# Nanobody design against PTS sugar transporter subunit IIB

The nanobody covered a largely nonpolar patch of PTS sugar transporter subunit IIB, made of a glycine-containing loop, the helix following it and a neighboring loop carrying two leucines.

Target sequence: MKILVVCGNGLGSSFIVEMNVKKALGELGIEADVSHTDLATSKTEPADYYIGSQDIITNLDDGNRKIIPLVNLLNQQELKDALQKHIVTEG

Starting nanobody: QVQLQESGGGLVQAGGSLRLSCAASGSTSIIEVRGWYRQAPGKQRELVAVIWDDLIRYADSVKGRFTISRDNAKNTVYLQMDSLRPEDTAVYYCNAERVNYGPAQYWGQGTQVTVSS

Co-folded model of the target and the binder:
């Protein structure tokens, strides 16, 4: 399973969000490959899930991608809840 | 607009130390993420360190030697570089990001760090 962290800039902010996603997956016992990229690259990079802020990740919602929108990228409980909902419950 | 100005670069002997500073001015309230990147000649720019609130990450190549810190009252971030090696020679750029509400990035002009053997 591949999860792609998408930030508009594809810079250090993506690195931090990726770290938090890996931590949340570990706490939920979910195995996945996590990487990060900018929005432009994400449009051509295949992944099982695309995670990011609402204002960024909705640009990838074309009916063919599974998106996980977040309101607060630093909120660990929100992140765990979103992963549980989209990967475990709906997945 | 946000302007970033680096200072503190220079020539140093291997094993020595330097402290880089990056002062931000302008509309700084929109900045959420601060970071340091470096680019050696002929290489791609690479992340050195990033800070977002209390969260800090370093490149593996600098862990234990470099420390990023922030003074919010001065809108300044620092990079303390200890145990410098010749492979740390590069132009160091500070960076600031707005992540939400139309992402934006801002870069300083860069400061040269040269580590001689």
């Amino acid at each position: 399973m591949k999860i792609l962290v998408v930030c508009g800039n594809g810079l250090g902010s993506s690195f931090i969000v990726e770290m938090n996603v890996k931590k949340a997956l570990g706490e939920l016992g979910i195995e996945a490959d996590v990487s990060h990229t900018d929005l432009a690259t994400s449009k051509t990079e295949p992944a099982d899930y695309y995670i990011g802020s609402q204002d960024i990740i909705t640009n990838l919602d074309d009916g063919n991608r599974k998106i996980i929108p977040l309101v607060n990228l630093l909120n660990q409980q929100e992140l765990k809840d979103a992963l549980q909902k989209h990967i475990v419950t709906e997945g | 607009q946000v302007q970033l100005q680096e200072s503190g670069g220079g020539l140093v002997q291997a094993g020595g130390s330097l402290r880089l500073s990056c002062a931000a001015s302008g509309s700084t309230s929109i900045i959420e993420v601060r970071g340091w990147y470096r680019q050696a000649p002929g290489k791609q720019r690479e992340l050195v360190a990033v800070i977002w609130d209390d969260l800090i990450r370093y490149a593996d190549s600098v862990k234990g030697r470099f420390t990023i810190s922030r003074d919010n009252a001065k809108n300044t971030v620092y990079l303390q570089m200890d145990s410098l090696r010749p492979e740390d020679t590069a132009v160091y750029y500070c960076n600031a990001e707005r992540v939400n509400y139309g992402p934006a990035q801002y870069w300083g002009q860069g400061t040269q760090v040269t580590v001689s053997s």

All structures and binding outcomes here were computed predictions, not measurements. Numbering is sequential along each chain rather than by an antibody scheme, and residues belong to the nanobody unless marked as the target's. Each variant was made from and compared with the working design, the best so far, which changed only where stated.

1. I56T was predicted to boost binding and became the working design. In CDR2, Ile56 had made no steady contact, and the smaller, polar threonine only grazed target Met19. The gain was probably indirect: Glu32 and Val99 settled against target Leu74 and Asn100 hydrogen-bonded to target Asn72, while Trp52 withdrew from target Ser13, Val17 and Leu73.

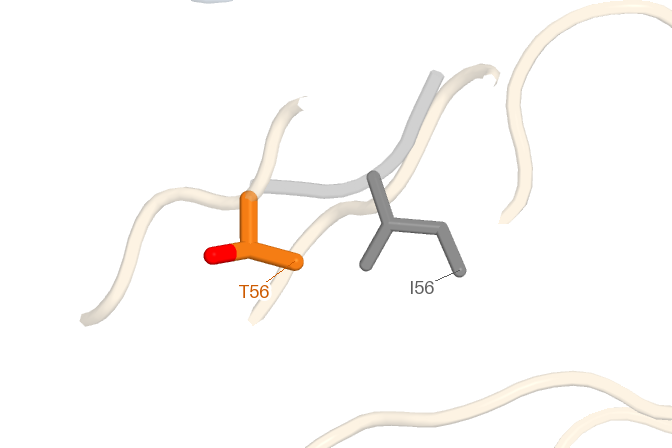
I56T, with no target residue near enough to draw; close-ups show old side chains in gray, new ones in orange and target residues in blue. Throughout, dashed lines are the polar contacts of just the one model drawn; the text follows the consensus of the predictions, so the two can differ.

2. W52K/E97H/N100Q sharply reduced predicted binding, leaving no reliable docking position. Trp52 had rested on target Ile16 and Leu74. In CDR3, Glu97 had hydrogen-bonded to target Ser13 and the Gly12 and Ser13 backbone, and Asn100 to target Asn72 and the Leu73 backbone. Any of the three substitutions could have been responsible.

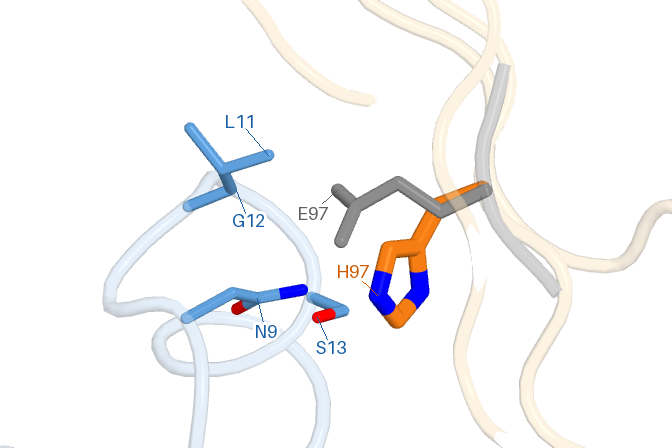
E97H overlaid on the earlier pose, with target Asn9, Leu11, Gly12 and Ser13.

3. R57K/V99I left predicted binding essentially unchanged. Lys57 lay against target Phe15 as arginine had, both offering a long aliphatic stem. Ile99 kept valine's contacts with target Leu73 and Leu74 and also reached target Ser13, but Glu97 lost its bond to the target Gly12 backbone.

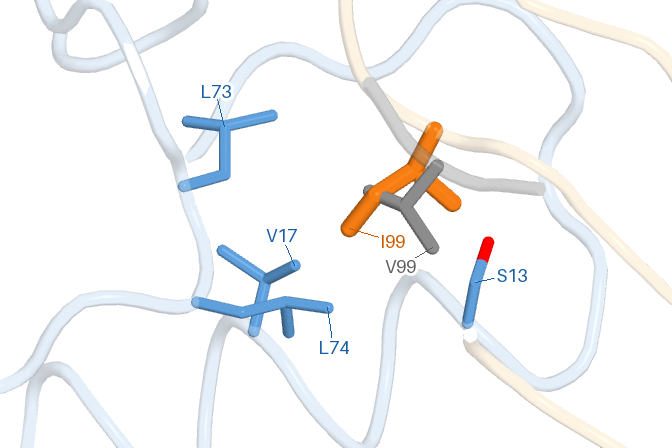
V99I beside target Ser13, Val17, Leu73 and Leu74.

4. L55Y/E97Y/N100H was computed to be highly unfavorable, and the complex could not be placed with confidence. Rings replaced Leu55, which had touched target Met19, and the hydrogen-bonding Glu97 and Asn100. Tyrosine probably could not mimic a carboxylate accepting bonds from the target's backbone.

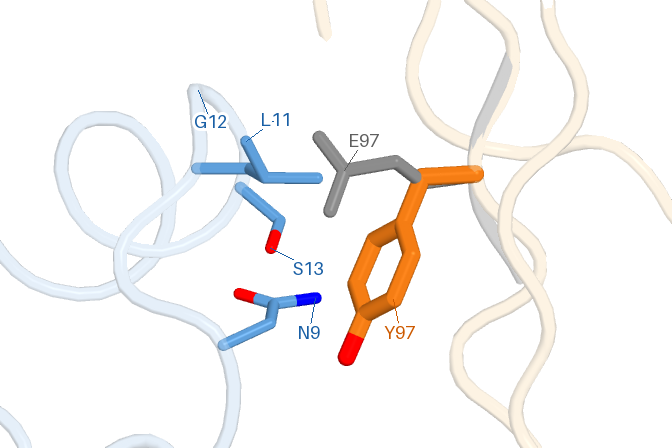
E97Y overlaid on the earlier pose, near target Asn9, Leu11, Gly12 and Ser13.

5. E32W/E97S/N100R was far inferior by the score, with no dependable pose. Glu32, in CDR1, had leaned on target Leu74. Serine was probably too short to make the bonds of Glu97, and arginine too long to reproduce those of Asn100.

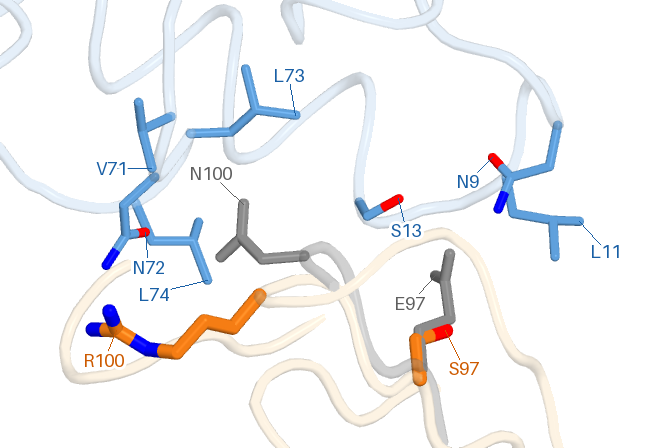
N100R and E97S overlaid on the earlier pose, with target Ser13, Asn72 and Leu73.

6. N95D/N100G was predicted to diminish binding greatly, and no clear binding mode emerged even with Glu97 intact. Glycine removed the amide facing target Asn72, while aspartate introduced a charge where Asn95 had skimmed the nonpolar target Leu11. Either could have been costly.

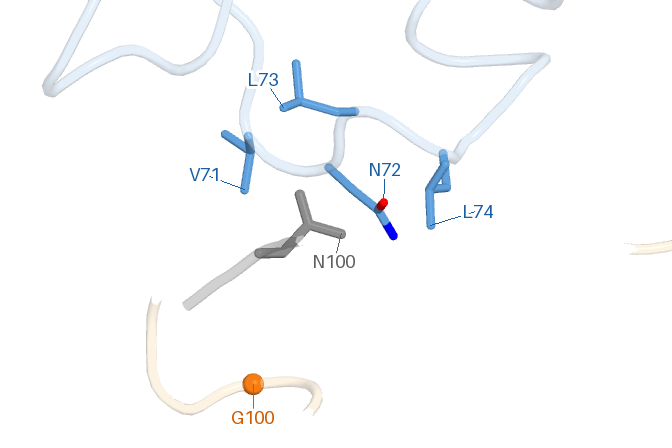
N100G overlaid on the earlier pose, beside target Val71, Asn72, Leu73 and Leu74.

7. With T56I/E97L/Q105Y, predicted binding was much reduced and the docking became uncertain. Leucine could not form the side-chain hydrogen bonds of Glu97. The variant also undid the threonine substitution and put a bulky ring where Gln105 had met target Leu11.

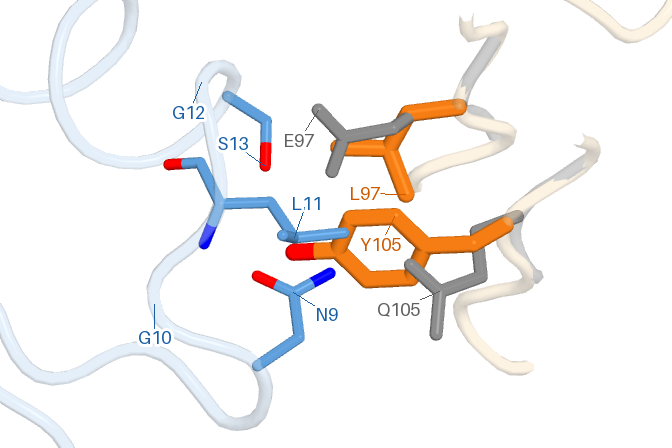
E97L and Q105Y overlaid on the earlier pose, along target Asn9 to Ser13.

8. E32F/W52L/E97Y was computed to be strongly unfavorable and gave no trustworthy complex. It altered two residues touching target Leu74, Glu32 and Trp52, and again removed the Glu97 carboxylate. Every variant lacking Glu97 had lost its pose, which suggested an anchoring role, although none changed it alone.

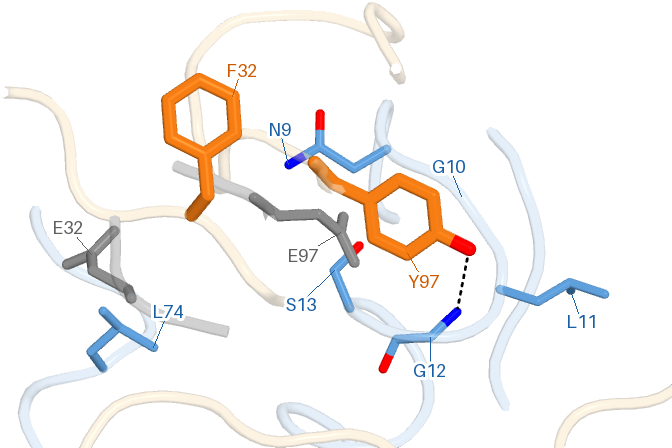
E97Y and E32F with target Asn9 to Ser13 and Leu74.

9. For W52G/R57K/G102E, predicted binding was about the same. Gly52 only brushed target Ile16, where tryptophan had covered both that residue and target Leu74. Lys57 stayed on target Phe15, and position 102 made no steady contact before or after. The large ring appeared dispensable.

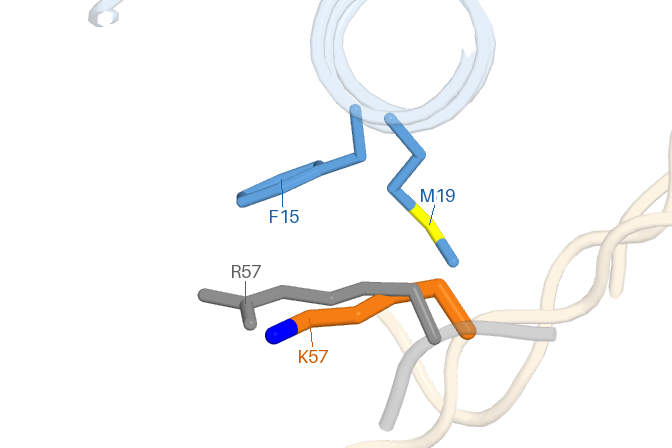
R57K next to target Phe15 and Met19.

10. W52G/D53G/V99I improved predicted binding and became the working design. The two CDR2 glycines touched the target only lightly, and Ile99 kept the contacts with target Leu73 and Leu74. Leu55 reached target Asn20, and the backbones of Arg98 and Gly102 bonded to target Asn9 and Asp55, respectively. The Glu32 contact and the Glu97 bond to target Gly12 were lost. A trimmer CDR2 may have let the nanobody seat better, but no single substitution could be credited.

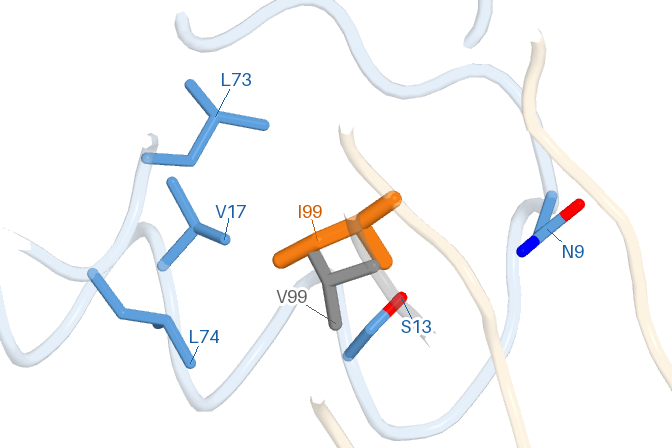
V99I among target Asn9, Ser13, Val17, Leu73 and Leu74.

11. L55W/R57G was markedly inferior by the score. Trp55 reached further along the target helix than leucine, adding Ile16, Lys23 and a hydrogen bond to Asn20. However, Gly57 gave up arginine's packing on target Phe15 and Met19, and framework Leu47 also left target Phe15. Uncovering that aromatic ring may have outweighed the new contacts.

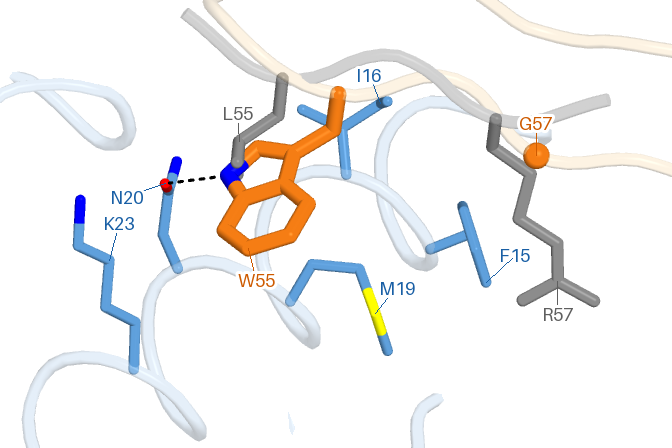
L55W and R57G along target Phe15, Ile16, Met19, Asn20 and Lys23.

12. G52H/T56I/N100Q was predicted to diminish binding. His52 made fuller contact with target Ile16 and Leu74, and Ile56 remained peripheral. Gln100, one methylene longer than asparagine, still touched target Asn72 but lost the hydrogen bonds to it and to target Leu73. The backbone bonds of Arg98 and Gly102 also disappeared, suggesting a looser CDR3.

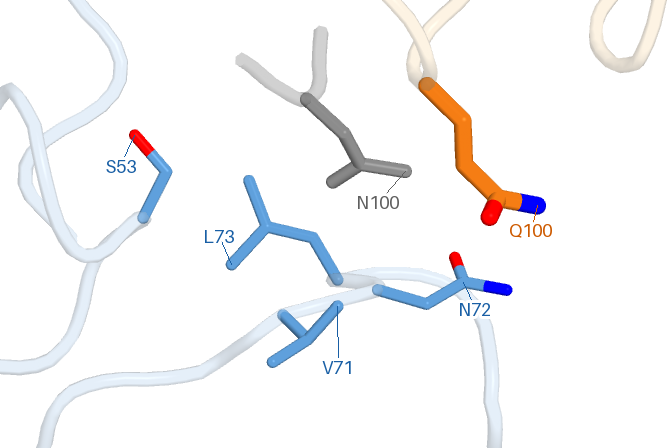
N100Q near target Ser53, Val71, Asn72 and Leu73.

13. V33L/V50I/L55I was computed to be very unfavorable, with no settled orientation. Val33 had sat against target Ser13, Val50 against target Gly12 and Ile16, and Leu55 against target Met19 and Asn20. The substitutions were chemically mild, so this close-fitting face may not have tolerated extra bulk or altered branching.

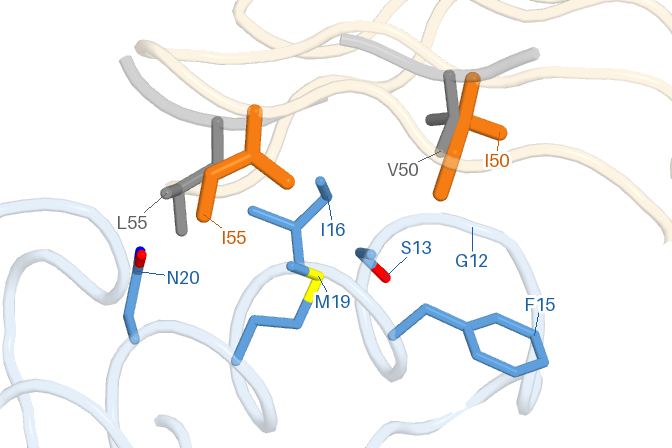
L55I and V50I facing target Gly12, Phe15, Ile16, Met19 and Asn20.

14. G52W greatly reduced predicted binding. Where glycine had made only glancing contacts, tryptophan spread over target Ser13, Ile16, Val17, Leu73 and Leu74. Glu97 regained its bond to target Gly12 but no longer packed against target Ser13, and Leu55 left target Met19 and Asn20. In this background, the ring seemed to displace its neighbors.

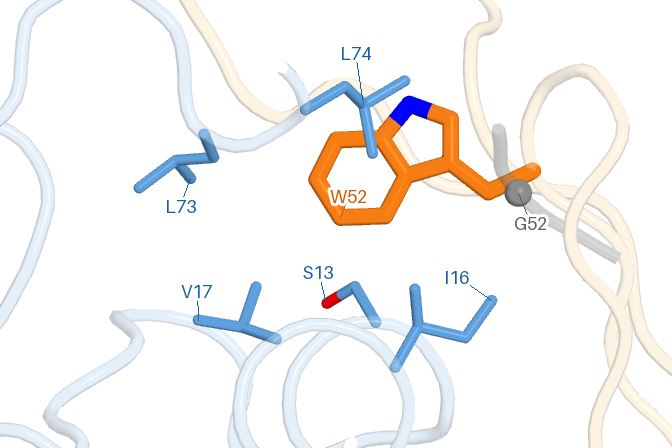
G52W with target Ser13, Ile16, Val17, Leu73 and Leu74.

15. I99H was predicted to diminish binding severely. Isoleucine had contacted both target Leu73 and Leu74; histidine kept only the latter and hydrogen-bonded to target Asn72. Asn100 lost its hold on that same residue, and Arg98 its bond to target Asn9. The polar ring apparently suited the leucines poorly and competed with Asn100.

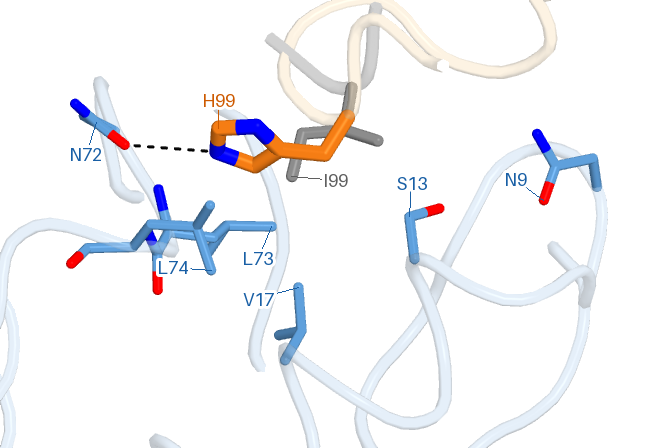
I99H near target Asn72, Leu73 and Leu74.

16. V33L/A104G was far inferior by the score and could not be docked reliably. Leucine may have crowded target Ser13, which Val33 had touched. Ala104 had bonded to target Asn9 through its backbone; glycine could do likewise, but may have made CDR3 too flexible.

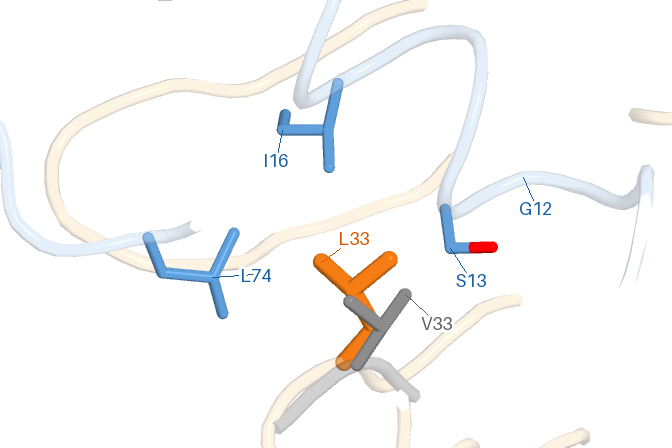
V33L beside target Gly12, Ser13, Ile16 and Leu74.

17. V33E/L55I/N100Y was computed to be highly unfavorable, leaving the pose undefined. It put a charge where Val33 had met target Ser13, reshaped the side chain facing target Met19, and replaced the hydrogen-bonding amide of Asn100 with a large ring. Their effects could not be separated.

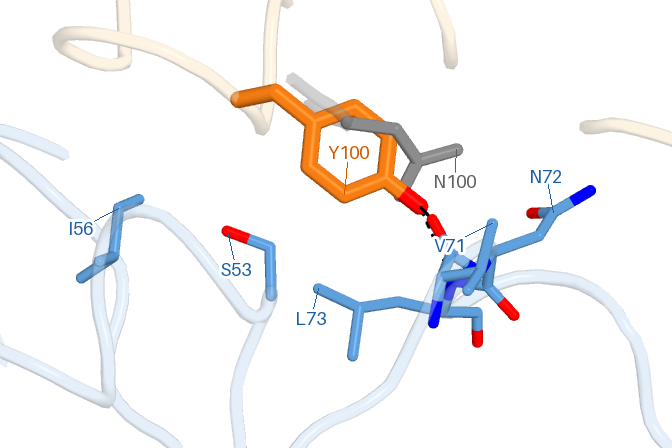
N100Y among target Ser53, Ile56, Val71, Asn72 and Leu73.

18. After G52H/I99V/Y101G, predicted binding was heavily reduced. His52 pressed on target Ile16 and Leu74, Val99 kept both leucine contacts, and Gly101 lost tyrosine's faint contacts with target Asp55 and Val71. Despite small gains elsewhere, Glu97 and Arg98 both lost their bonds to target Asn9, and Leu55 left target Asn20. Bulk at position 52 or a more mobile CDR3 may have been responsible.

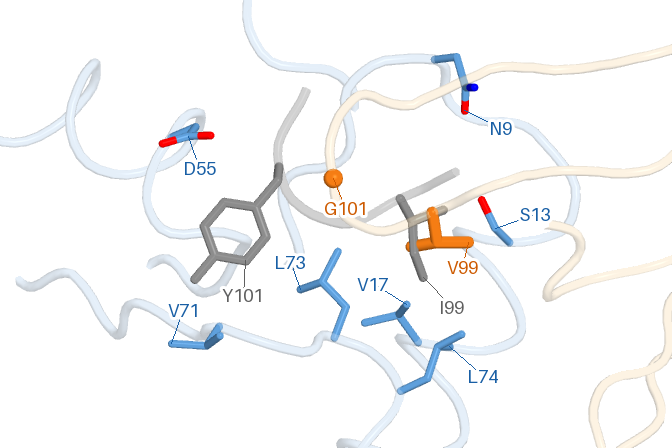
I99V and Y101G with target Asn9, Asp55, Val71, Leu73 and Leu74.

19. I30D/I51R was predicted to boost binding and became the working design. Position 30, in CDR1, made no steady contact before or after, and Arg51, in CDR2, grazed target Ile16 as isoleucine had. The contacts did not explain the gain.

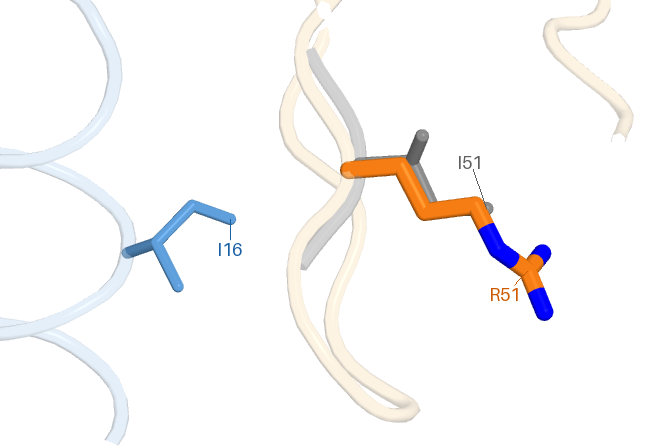
I51R next to target Ile16.

Variant 19 was the best overall, carrying I30D/I51R/W52G/D53G/I56T/V99I. It was far superior to the starting nanobody by the score, and its interface was predicted with confidence.

Final nanobody: QVQLQESGGGLVQAGGSLRLSCAASGSTSDIEVRGWYRQAPGKQRELVAVRGGDLTRYADSVKGRFTISRDNAKNTVYLQMDSLRPEDTAVYYCNAERINYGPAQYWGQGTQVTVSS

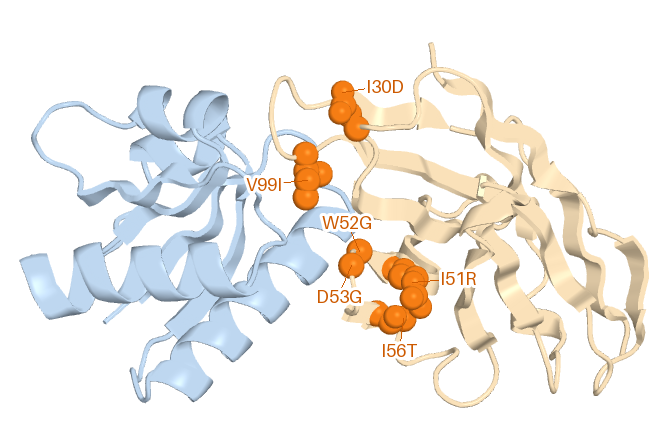
The final complex, with the target in pale blue, the nanobody in pale orange and side chains differing from the start as orange spheres.

The predictions favored a CDR3 held by hydrogen bonds: the Glu97 carboxylate to target Asn9 and Ser13, the short Asn100 amide to target Asn72 and the Leu73 backbone, the Arg98 and Ala104 backbones to target Asn9, and the Gly102 backbone to target Asp55. Position 99 suited a branched aliphatic side chain, isoleucine or valine, against target Leu73 and Leu74. Tyr37, Gln105 and Trp107 covered target Leu11, and Pro103 met target Gly8 and Ile56.

Along the target helix, the predictions favored compact valines at 33 and 50, leucine at 55, and Leu47 together with a long arginine or lysine at 57 over target Phe15. The best design also had glycines at 52 and 53 and threonine at 56.

The clearest substitutions to avoid, each tested alone, were tryptophan at 52 in the trimmed CDR2 and histidine at 99. Replacing Glu97, Asn100 or Val33, or stripping the side chain from 57, also always accompanied reduced predicted binding, though only in combination with other substitutions. Extra contacts from a large ring were no benefit when neighboring interactions were lost.